# Editing a nanobody against Marinobacter PilZ

The surface this nanobody covered on PilZ, a pilus assembly protein from Marinobacter, was made of short strands and a proline-rich loop. Much of it was hydrophobic, with polar and charged side chains nearby.

Target sequence: MKLVHEQLGEFVFSTRDISDGGVFIVLGEQVFEPSIGDCVTVQVQGLPVPAPILDMVVVRRTIDGFGLQFADTAE

Starting nanobody: DVQLVESGGGLVQPGGSLRLSCAASESSFGVLSEAWYRQGPGEQRELVAVIILGRVTMYADSVKGRFTISRDNAKNMVYLLMSNLRPEDTAVYYCNRDNKPPWGQGTQVTVSS

Predicted structure:
Amino acid sequence: MKLVHEQLGEFVFSTRDISDGGVFIVLGEQVFEPSIGDCVTVQVQGLPVPAPILDMVVVRRTIDGFGLQFADTAE
Amino acid sequence: DVQLVESGGGLVQPGGSLRLSCAASESSFGVLSEAWYRQGPGEQRELVAVIILGRVTMYADSVKGRFTISRDNAKNMVYLLMSNLRPEDTAVYYCNRDNKPPWGQGTQVTVSS
């Protein structure tokens, strides 16, 4: 999954948990240190046509990675 | 290792409706997309409908307003509700995860008067 943060740049992450309200991304070896509440855009890769670019918000950080929530549900 | 089994196909008259079902042997944990594809005679497999991140839907222009993709998380099921069917919708329909193997046997849909 491709992720773009306006200040920190562009990244490709794997995901672990996908639920109604959010996505957990796995940090791995990459350096990505957003603040809680930062807005990002994501785009799923690998489809035969371009996937929609989706707005998400960083809502959680753990030792393994961080949680994103869909911006229209983050209120 | 996941097994995907399509069902619900058949012969239907133009203007008719069908609901296809996709049964998966494993949960959708970590699955980014779940989709229906179709392949008509002598044609390449094309994307028909997709659910992205369990929430965002996208459709091929040829089926917009007529087809609806949905899922039931508790049952590991994905559905394709097809309405107002046309002869050009005749194809073998496949469900798939993340646009990669495995592909099932598919289910034949034939729209003919």

All structures and outcomes here are model predictions, and experiments might show something different. Residues are numbered sequentially along each chain, not by an antibody scheme. Each trial edited the best design so far, called the template.

## Trial 1: Gly54His + Met58Ser

Gly54His + Met58Ser pushed predicted binding upward. In CDR2, histidine rested against target Ile18, which glycine had only grazed. Serine kept methionine's contact with target Pro52 but lost Val49. The added ring may have helped, though neither edit was tested alone. Both entered the template.

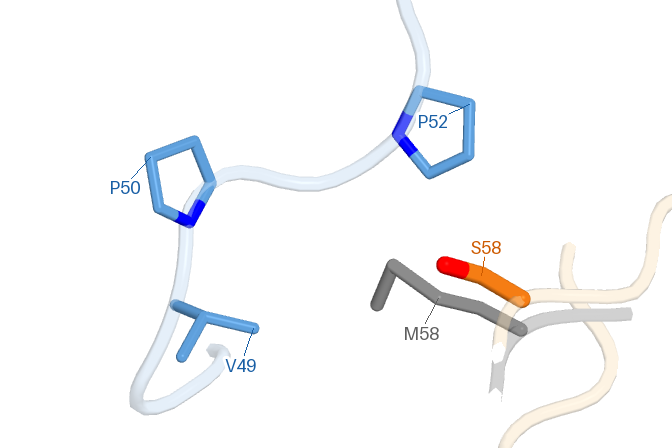
Met58Ser beside target Val49, Pro50 and Pro52, with the old side chain gray, the new one orange and target residues blue. Here and below, any dashes link polar atoms that lie close in one sampled model; only those that persist from model to model count as bonds in the text.

## Trial 2: Gly30Asn

The model suggested that Gly30Asn left affinity higher than before. This CDR1 asparagine only brushed target Thr15, Arg16 and Ile18, but neighboring Phe29 gained a backbone-to-backbone hydrogen bond with Ile18, and binder Leu53 reached target Met1. Replacing flexible glycine may have settled the loop. The edit was kept.

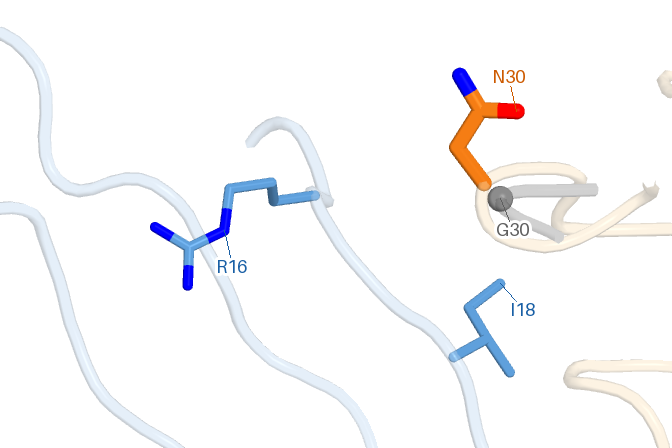
Gly30Asn near target Arg16 and Ile18.

## Trial 3: Ile52Ser

Ile52Ser, in CDR2, strongly disfavored predicted binding. Isoleucine had leaned on target Val44, and a small polar serine would probably cover that greasy spot poorly. The variant could not be placed reliably, so its contacts were unknown. It was dropped.

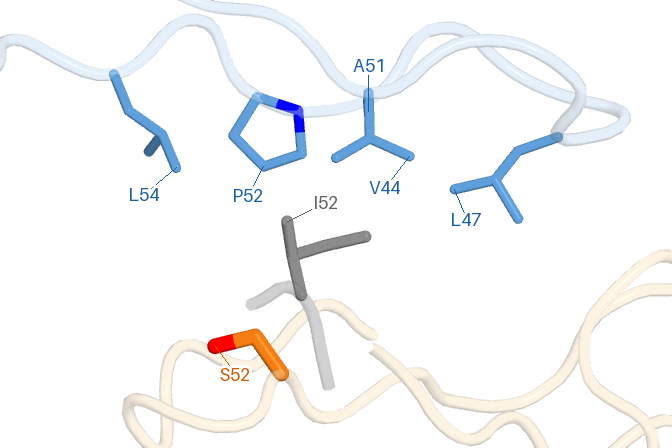
Ile52Ser, overlaid on the template's pose, near target Val44, Leu47 and Pro52.

## Trial 4: Val31Ala

The computed verdict on Val31Ala was a badly impaired binder. Both side chains merely skimmed target Ile18, yet binder Phe29 lost its backbone bond and Leu53 lost target Met1. Valine may have supported the shape of CDR1, and it stayed.

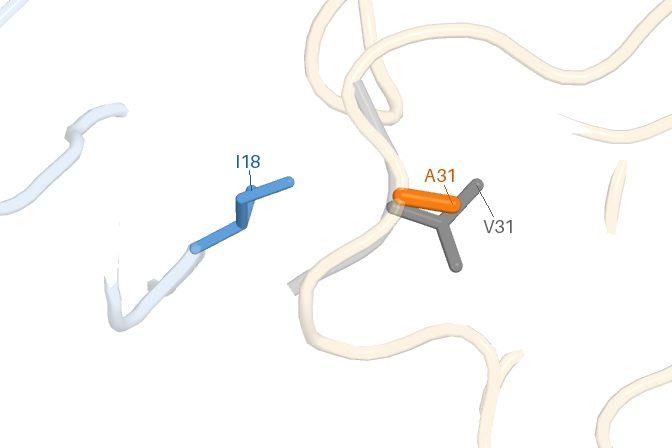
Val31Ala beside target Ile18.

## Trial 5: Phe29Tyr

With Phe29Tyr, predicted affinity stayed about where it was. Both residues bonded to target Ile18 through the backbone, which a hydroxyl on the ring would not be expected to disturb. The template kept phenylalanine.

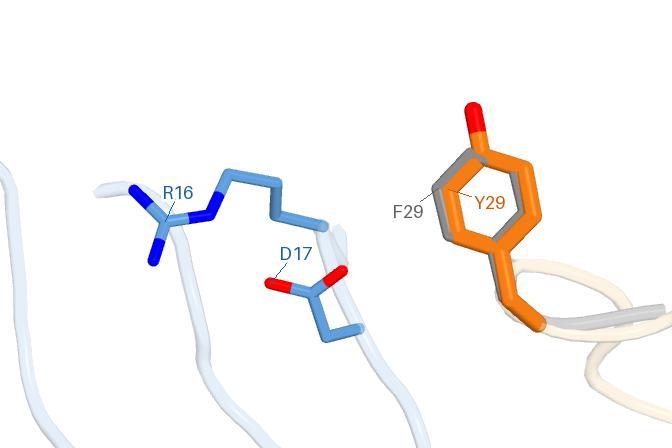
Phe29Tyr near target Arg16 and Asp17.

## Trial 6: Ser33Ala

Carrying Ser33Ala, the nanobody was predicted to bind much like the template. Alanine sat more snugly against target Leu47 than serine had, a sensible nonpolar pairing but apparently too small a gain to matter. It was not adopted here.

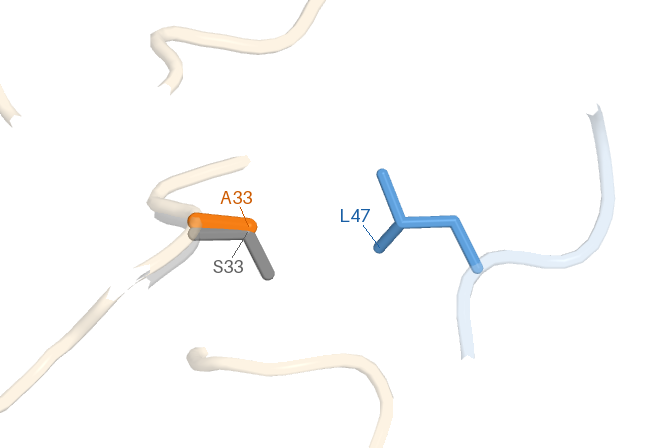
Ser33Ala beside target Leu47.

## Trial 7: Leu32Glu + Ser33Ala

Leu32Glu + Ser33Ala raised predicted binding. Leucine had lain against target Thr15, Ile18 and Val44. Glutamate gave up Ile18, kept the other two, and added hydrogen bonds to Thr15 and the backbone of Met1. Its carbon stem could cover nonpolar surface while its tip found polar partners.

Alanine again met target Leu47, but since it had been neutral alone, glutamate probably drove the gain. Both edits were carried forward.

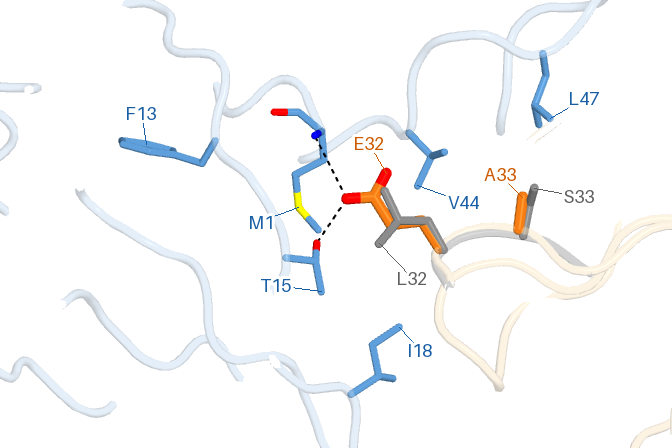
Leu32Glu + Ser33Ala among target Met1, Thr15, Ile18, Val44 and Leu47.

## Trial 8: Ser58Leu

The model left affinity essentially unchanged for Ser58Leu. Leucine traded a glancing contact with target Pro52 for equally faint ones with Val49 and Pro50. Binder Ile52 touched more of that loop, without evident benefit. Serine remained.

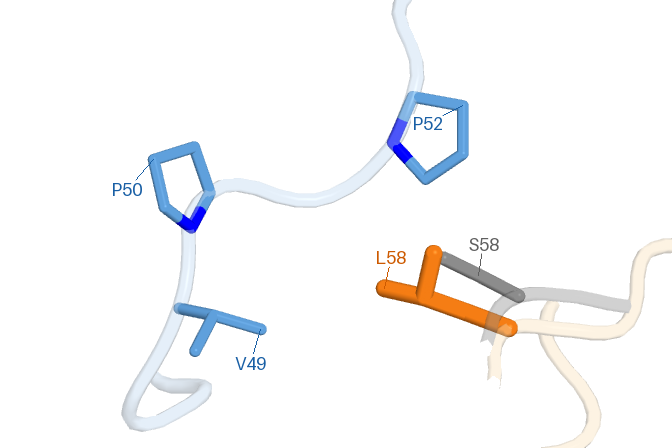
Ser58Leu near target Val49, Pro50 and Pro52.

## Trial 9: Glu32Asp

Glu32Asp weighed heavily against predicted binding. Aspartate kept the hydrogen bond to target Thr15 and the contact with Val44, but lost the bond to Met1's backbone. Binder Phe29 lost its backbone bond too. With the same charge and one carbon fewer, aspartate probably lacked the reach. Glutamate stayed.

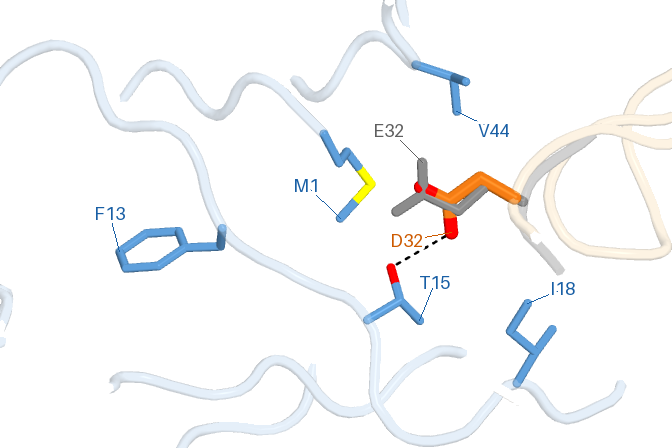
Glu32Asp among target Met1, Thr15 and Val44.

## Trial 10: Phe29Ser

Phe29Ser came out as an equivalent binder in the prediction. The backbone bond to target Ile18 survived removal of the whole ring, suggesting that this position worked mainly through its main chain. The template was unchanged.

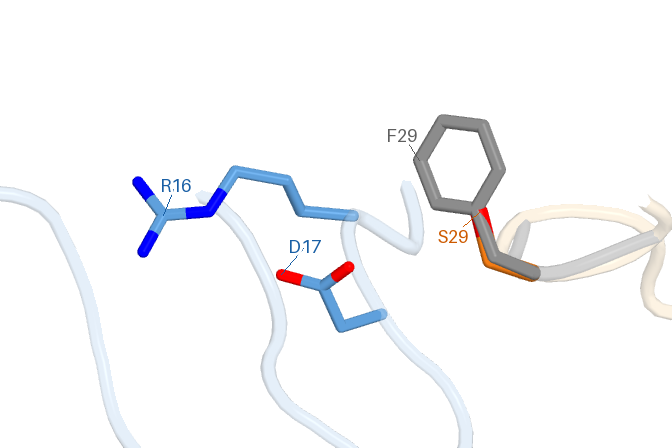
Phe29Ser near target Arg16 and Asp17.

## Trial 11: Leu53Ile + Arg55Tyr

With Leu53Ile + Arg55Tyr, predicted affinity fell. Isoleucine kept target Val23 and Phe70 but exchanged Met1 and Val44 for Ile18 and Leu54. Tyrosine also stayed against Phe70, but replaced arginine's salt bridge to target Asp72 with a hydrogen bond and lost the bond to Asp20's backbone. Either the altered fit or the missing charge could have been responsible. Neither edit was kept.

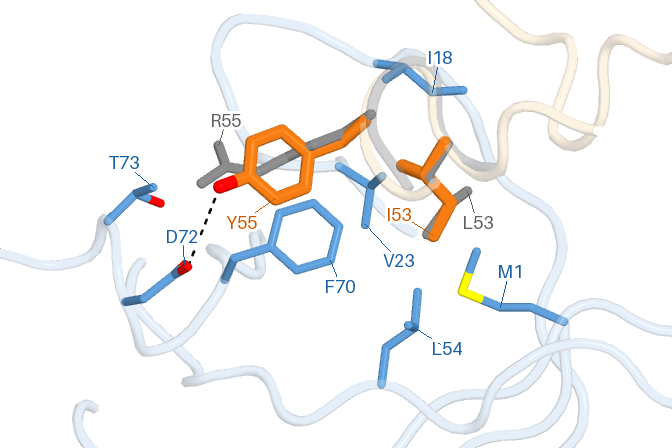
Leu53Ile + Arg55Tyr among target Met1, Ile18, Val23, Phe70 and Asp72.

## Trial 12: Leu53Asp + Asn99Trp

Carrying Leu53Asp + Asn99Trp, the nanobody was predicted to bind far worse than the template. Leucine had nestled among target Met1, Val23, Val44 and Phe70, a poor environment for a charge. Asparagine, in CDR3, had bonded to the backbone of target Gly46, where tryptophan might be too bulky. With no trustworthy pose and two simultaneous edits, both explanations remained guesses. The pair was discarded.

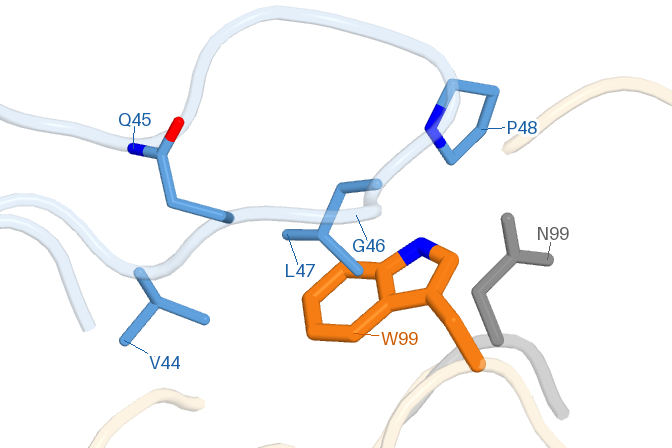
Asn99Trp, overlaid on the template's pose, near target Gly46, Leu47 and Pro48.

## Trial 13: Glu32His

Glu32His sent predicted binding sharply downward. Histidine retained the Thr15 hydrogen bond and the Val44 contact on the target but, like aspartate, missed Met1's backbone. Binder Arg55 also lost its bond to target Asp20. Bonding to Thr15 alone seemed insufficient, and glutamate remained.

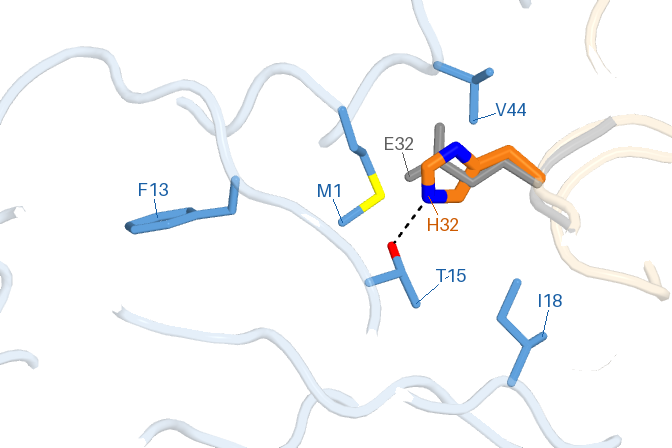
Glu32His among target Met1, Thr15 and Val44.

## Trial 14: Ile52Val + His54Trp

The model put affinity lower with Ile52Val + His54Trp. Valine held target Val44 and added Pro52, while tryptophan held Ile18 and added Ser19. Binder Asn73 even gained a hydrogen bond to target Asp20. These extra contacts did not explain the decline, and the pair was rejected.

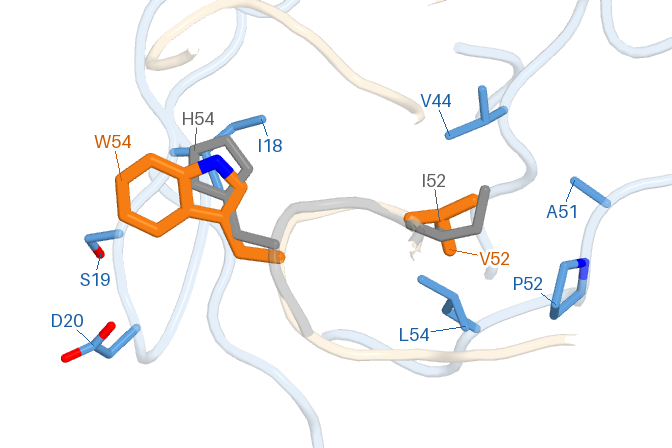
Ile52Val + His54Trp near target Ile18, Ser19, Val44 and Pro52.

## Trial 15: His54Phe + Arg55Val

His54Phe + Arg55Val strongly disfavored binding in the model. Phenylalanine kept histidine's contact with target Ile18 and extended to Ser19. Valine touched target Asp20 and Phe70 but could supply neither arginine's hydrogen bond nor its salt bridge to Asp72. Those losses were a plausible cause, although phenylalanine may have shared the blame. Both edits were dropped.

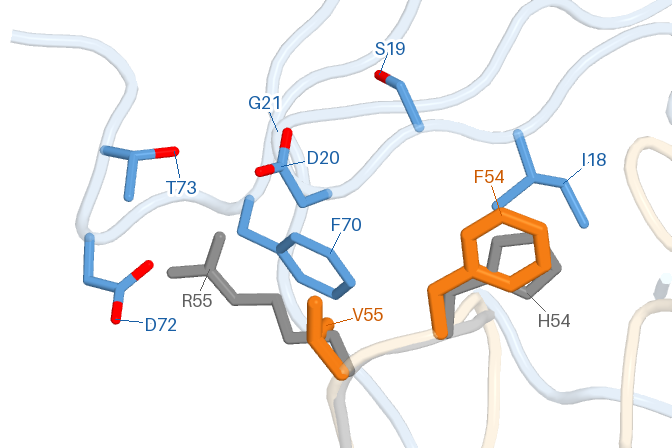
His54Phe + Arg55Val near target Ile18, Ser19, Asp20, Phe70 and Asp72.

## Trial 16: Val31Lys + Asn99Arg

For Val31Lys + Asn99Arg, the predicted verdict was a much poorer binder. Lysine, like valine, hardly met target Ile18, and binder Phe29's backbone bond vanished as it had with Val31Ala. Arginine spread along target Val44, Gly46 and Leu47, bonding to the backbone of Gln45 instead of Gly46. Either a disturbed CDR1 or the shifted bond could have hurt. The template stood.

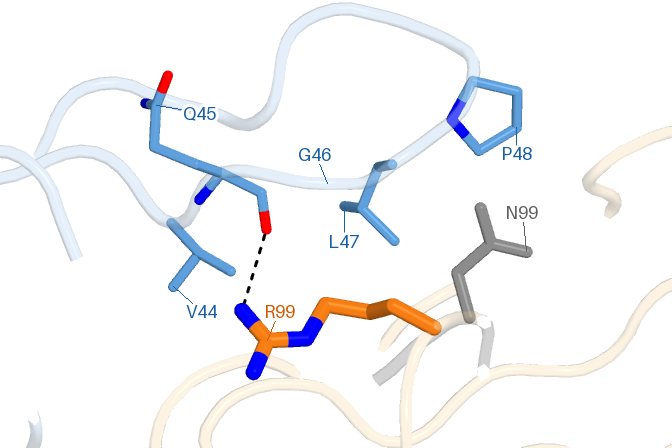
Asn99Arg along target Val44, Gln45, Gly46 and Leu47.

## Trial 17: Arg55Lys + Asn99Gln

With Arg55Lys + Asn99Gln, computed affinity dropped steeply. Lysine preserved the salt bridge to target Asp72 and the Phe70 contact, but lost the bond to Asp20's backbone. Glutamine lay against target Gly46 and Leu47 without asparagine's hydrogen bond. Both swaps were conservative, so exact geometry probably mattered at one site or both. Neither was retained.

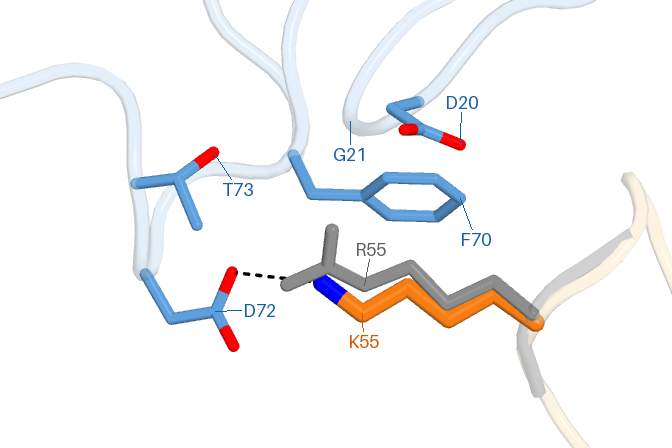
Arg55Lys near target Asp20, Phe70 and Asp72.

## Trial 18: Val50Ile + Ser58Glu

Carrying Val50Ile + Ser58Glu, the nanobody was expected to bind worse than the template. Isoleucine pressed closer to target Leu47 than valine had, while glutamate, like serine, only grazed target Pro52. The contacts offered no clear reason, though a charge beside this nonpolar loop may have been unwelcome. The pair was set aside.

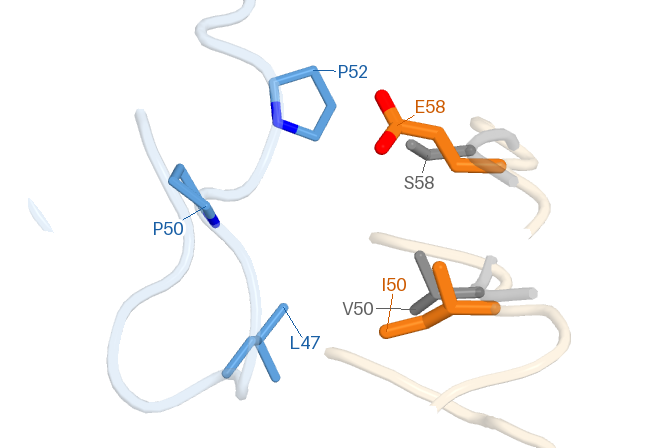
Val50Ile + Ser58Glu near target Leu47, Pro50 and Pro52.

## Trial 19: Phe29Tyr + Ile52Val

Phe29Tyr + Ile52Val moved predicted binding essentially nowhere. Tyrosine kept the backbone bond to target Ile18 and touched Asp17, while valine kept target Val44 and added Pro52. Valine thus seemed an adequate nonpolar substitute, pointing to tryptophan as the likelier problem in trial 14. The template was retained.

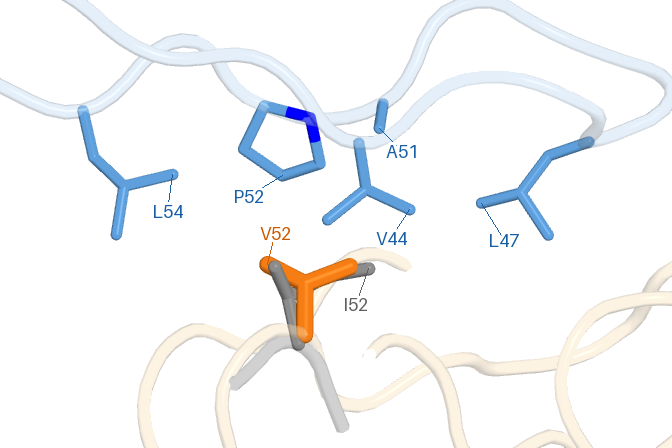
Ile52Val near target Val44, Leu47 and Pro52.

## The final design

The best design came from trial 7 and carried Gly30Asn + Leu32Glu + Ser33Ala + Gly54His + Met58Ser. It was predicted to bind far better than the starting nanobody, with a confidently modelled interface.

Final nanobody: DVQLVESGGGLVQPGGSLRLSCAASESSFNVEAEAWYRQGPGEQRELVAVIILHRVTSYADSVKGRFTISRDNAKNMVYLLMSNLRPEDTAVYYCNRDNKPPWGQGTQVTVSS

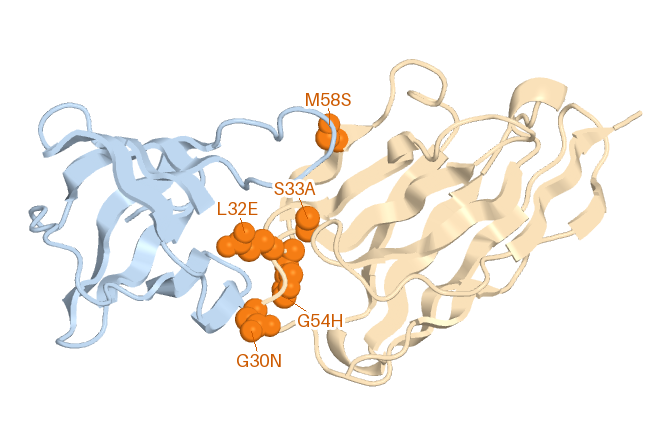
The final complex, with the target pale blue, the binder pale orange and side chains that differ from the start as orange spheres.

## What this target wants from a binder

The predictions favored a hydrophobic center surrounded by precisely placed hydrogen bonds. At the center, binder position 52 needed a nonpolar side chain, isoleucine or valine, against target Val44, and Leu53 filled the patch formed by target Met1, Val23, Val44 and Phe70. Binder Tyr37 and Leu47, both in the framework and never varied, covered target Pro48.

In CDR1, the model preferred glutamate at position 32, reaching both target Thr15 and the backbone of Met1. Asn30 and Val31 appeared to support the backbone bond from position 29 to target Ile18. Elsewhere, it favored His54 against target Ile18, Arg55 linking Asp72 and the backbone of Asp20, and Asn99 bonding to the backbone of Gly46. Binder positions 53, 54, 55 and 99 were only changed in pairs of edits, so their individual preferences were less certain.

There was latitude at binder position 29, and some at 33 and 58. The predictions argued against polar or charged residues in the hydrophobic center, shrinking Val31, larger aromatics at 54, and replacements for Glu32, Arg55 or Asn99 that gave up a hydrogen bond to the target's backbone.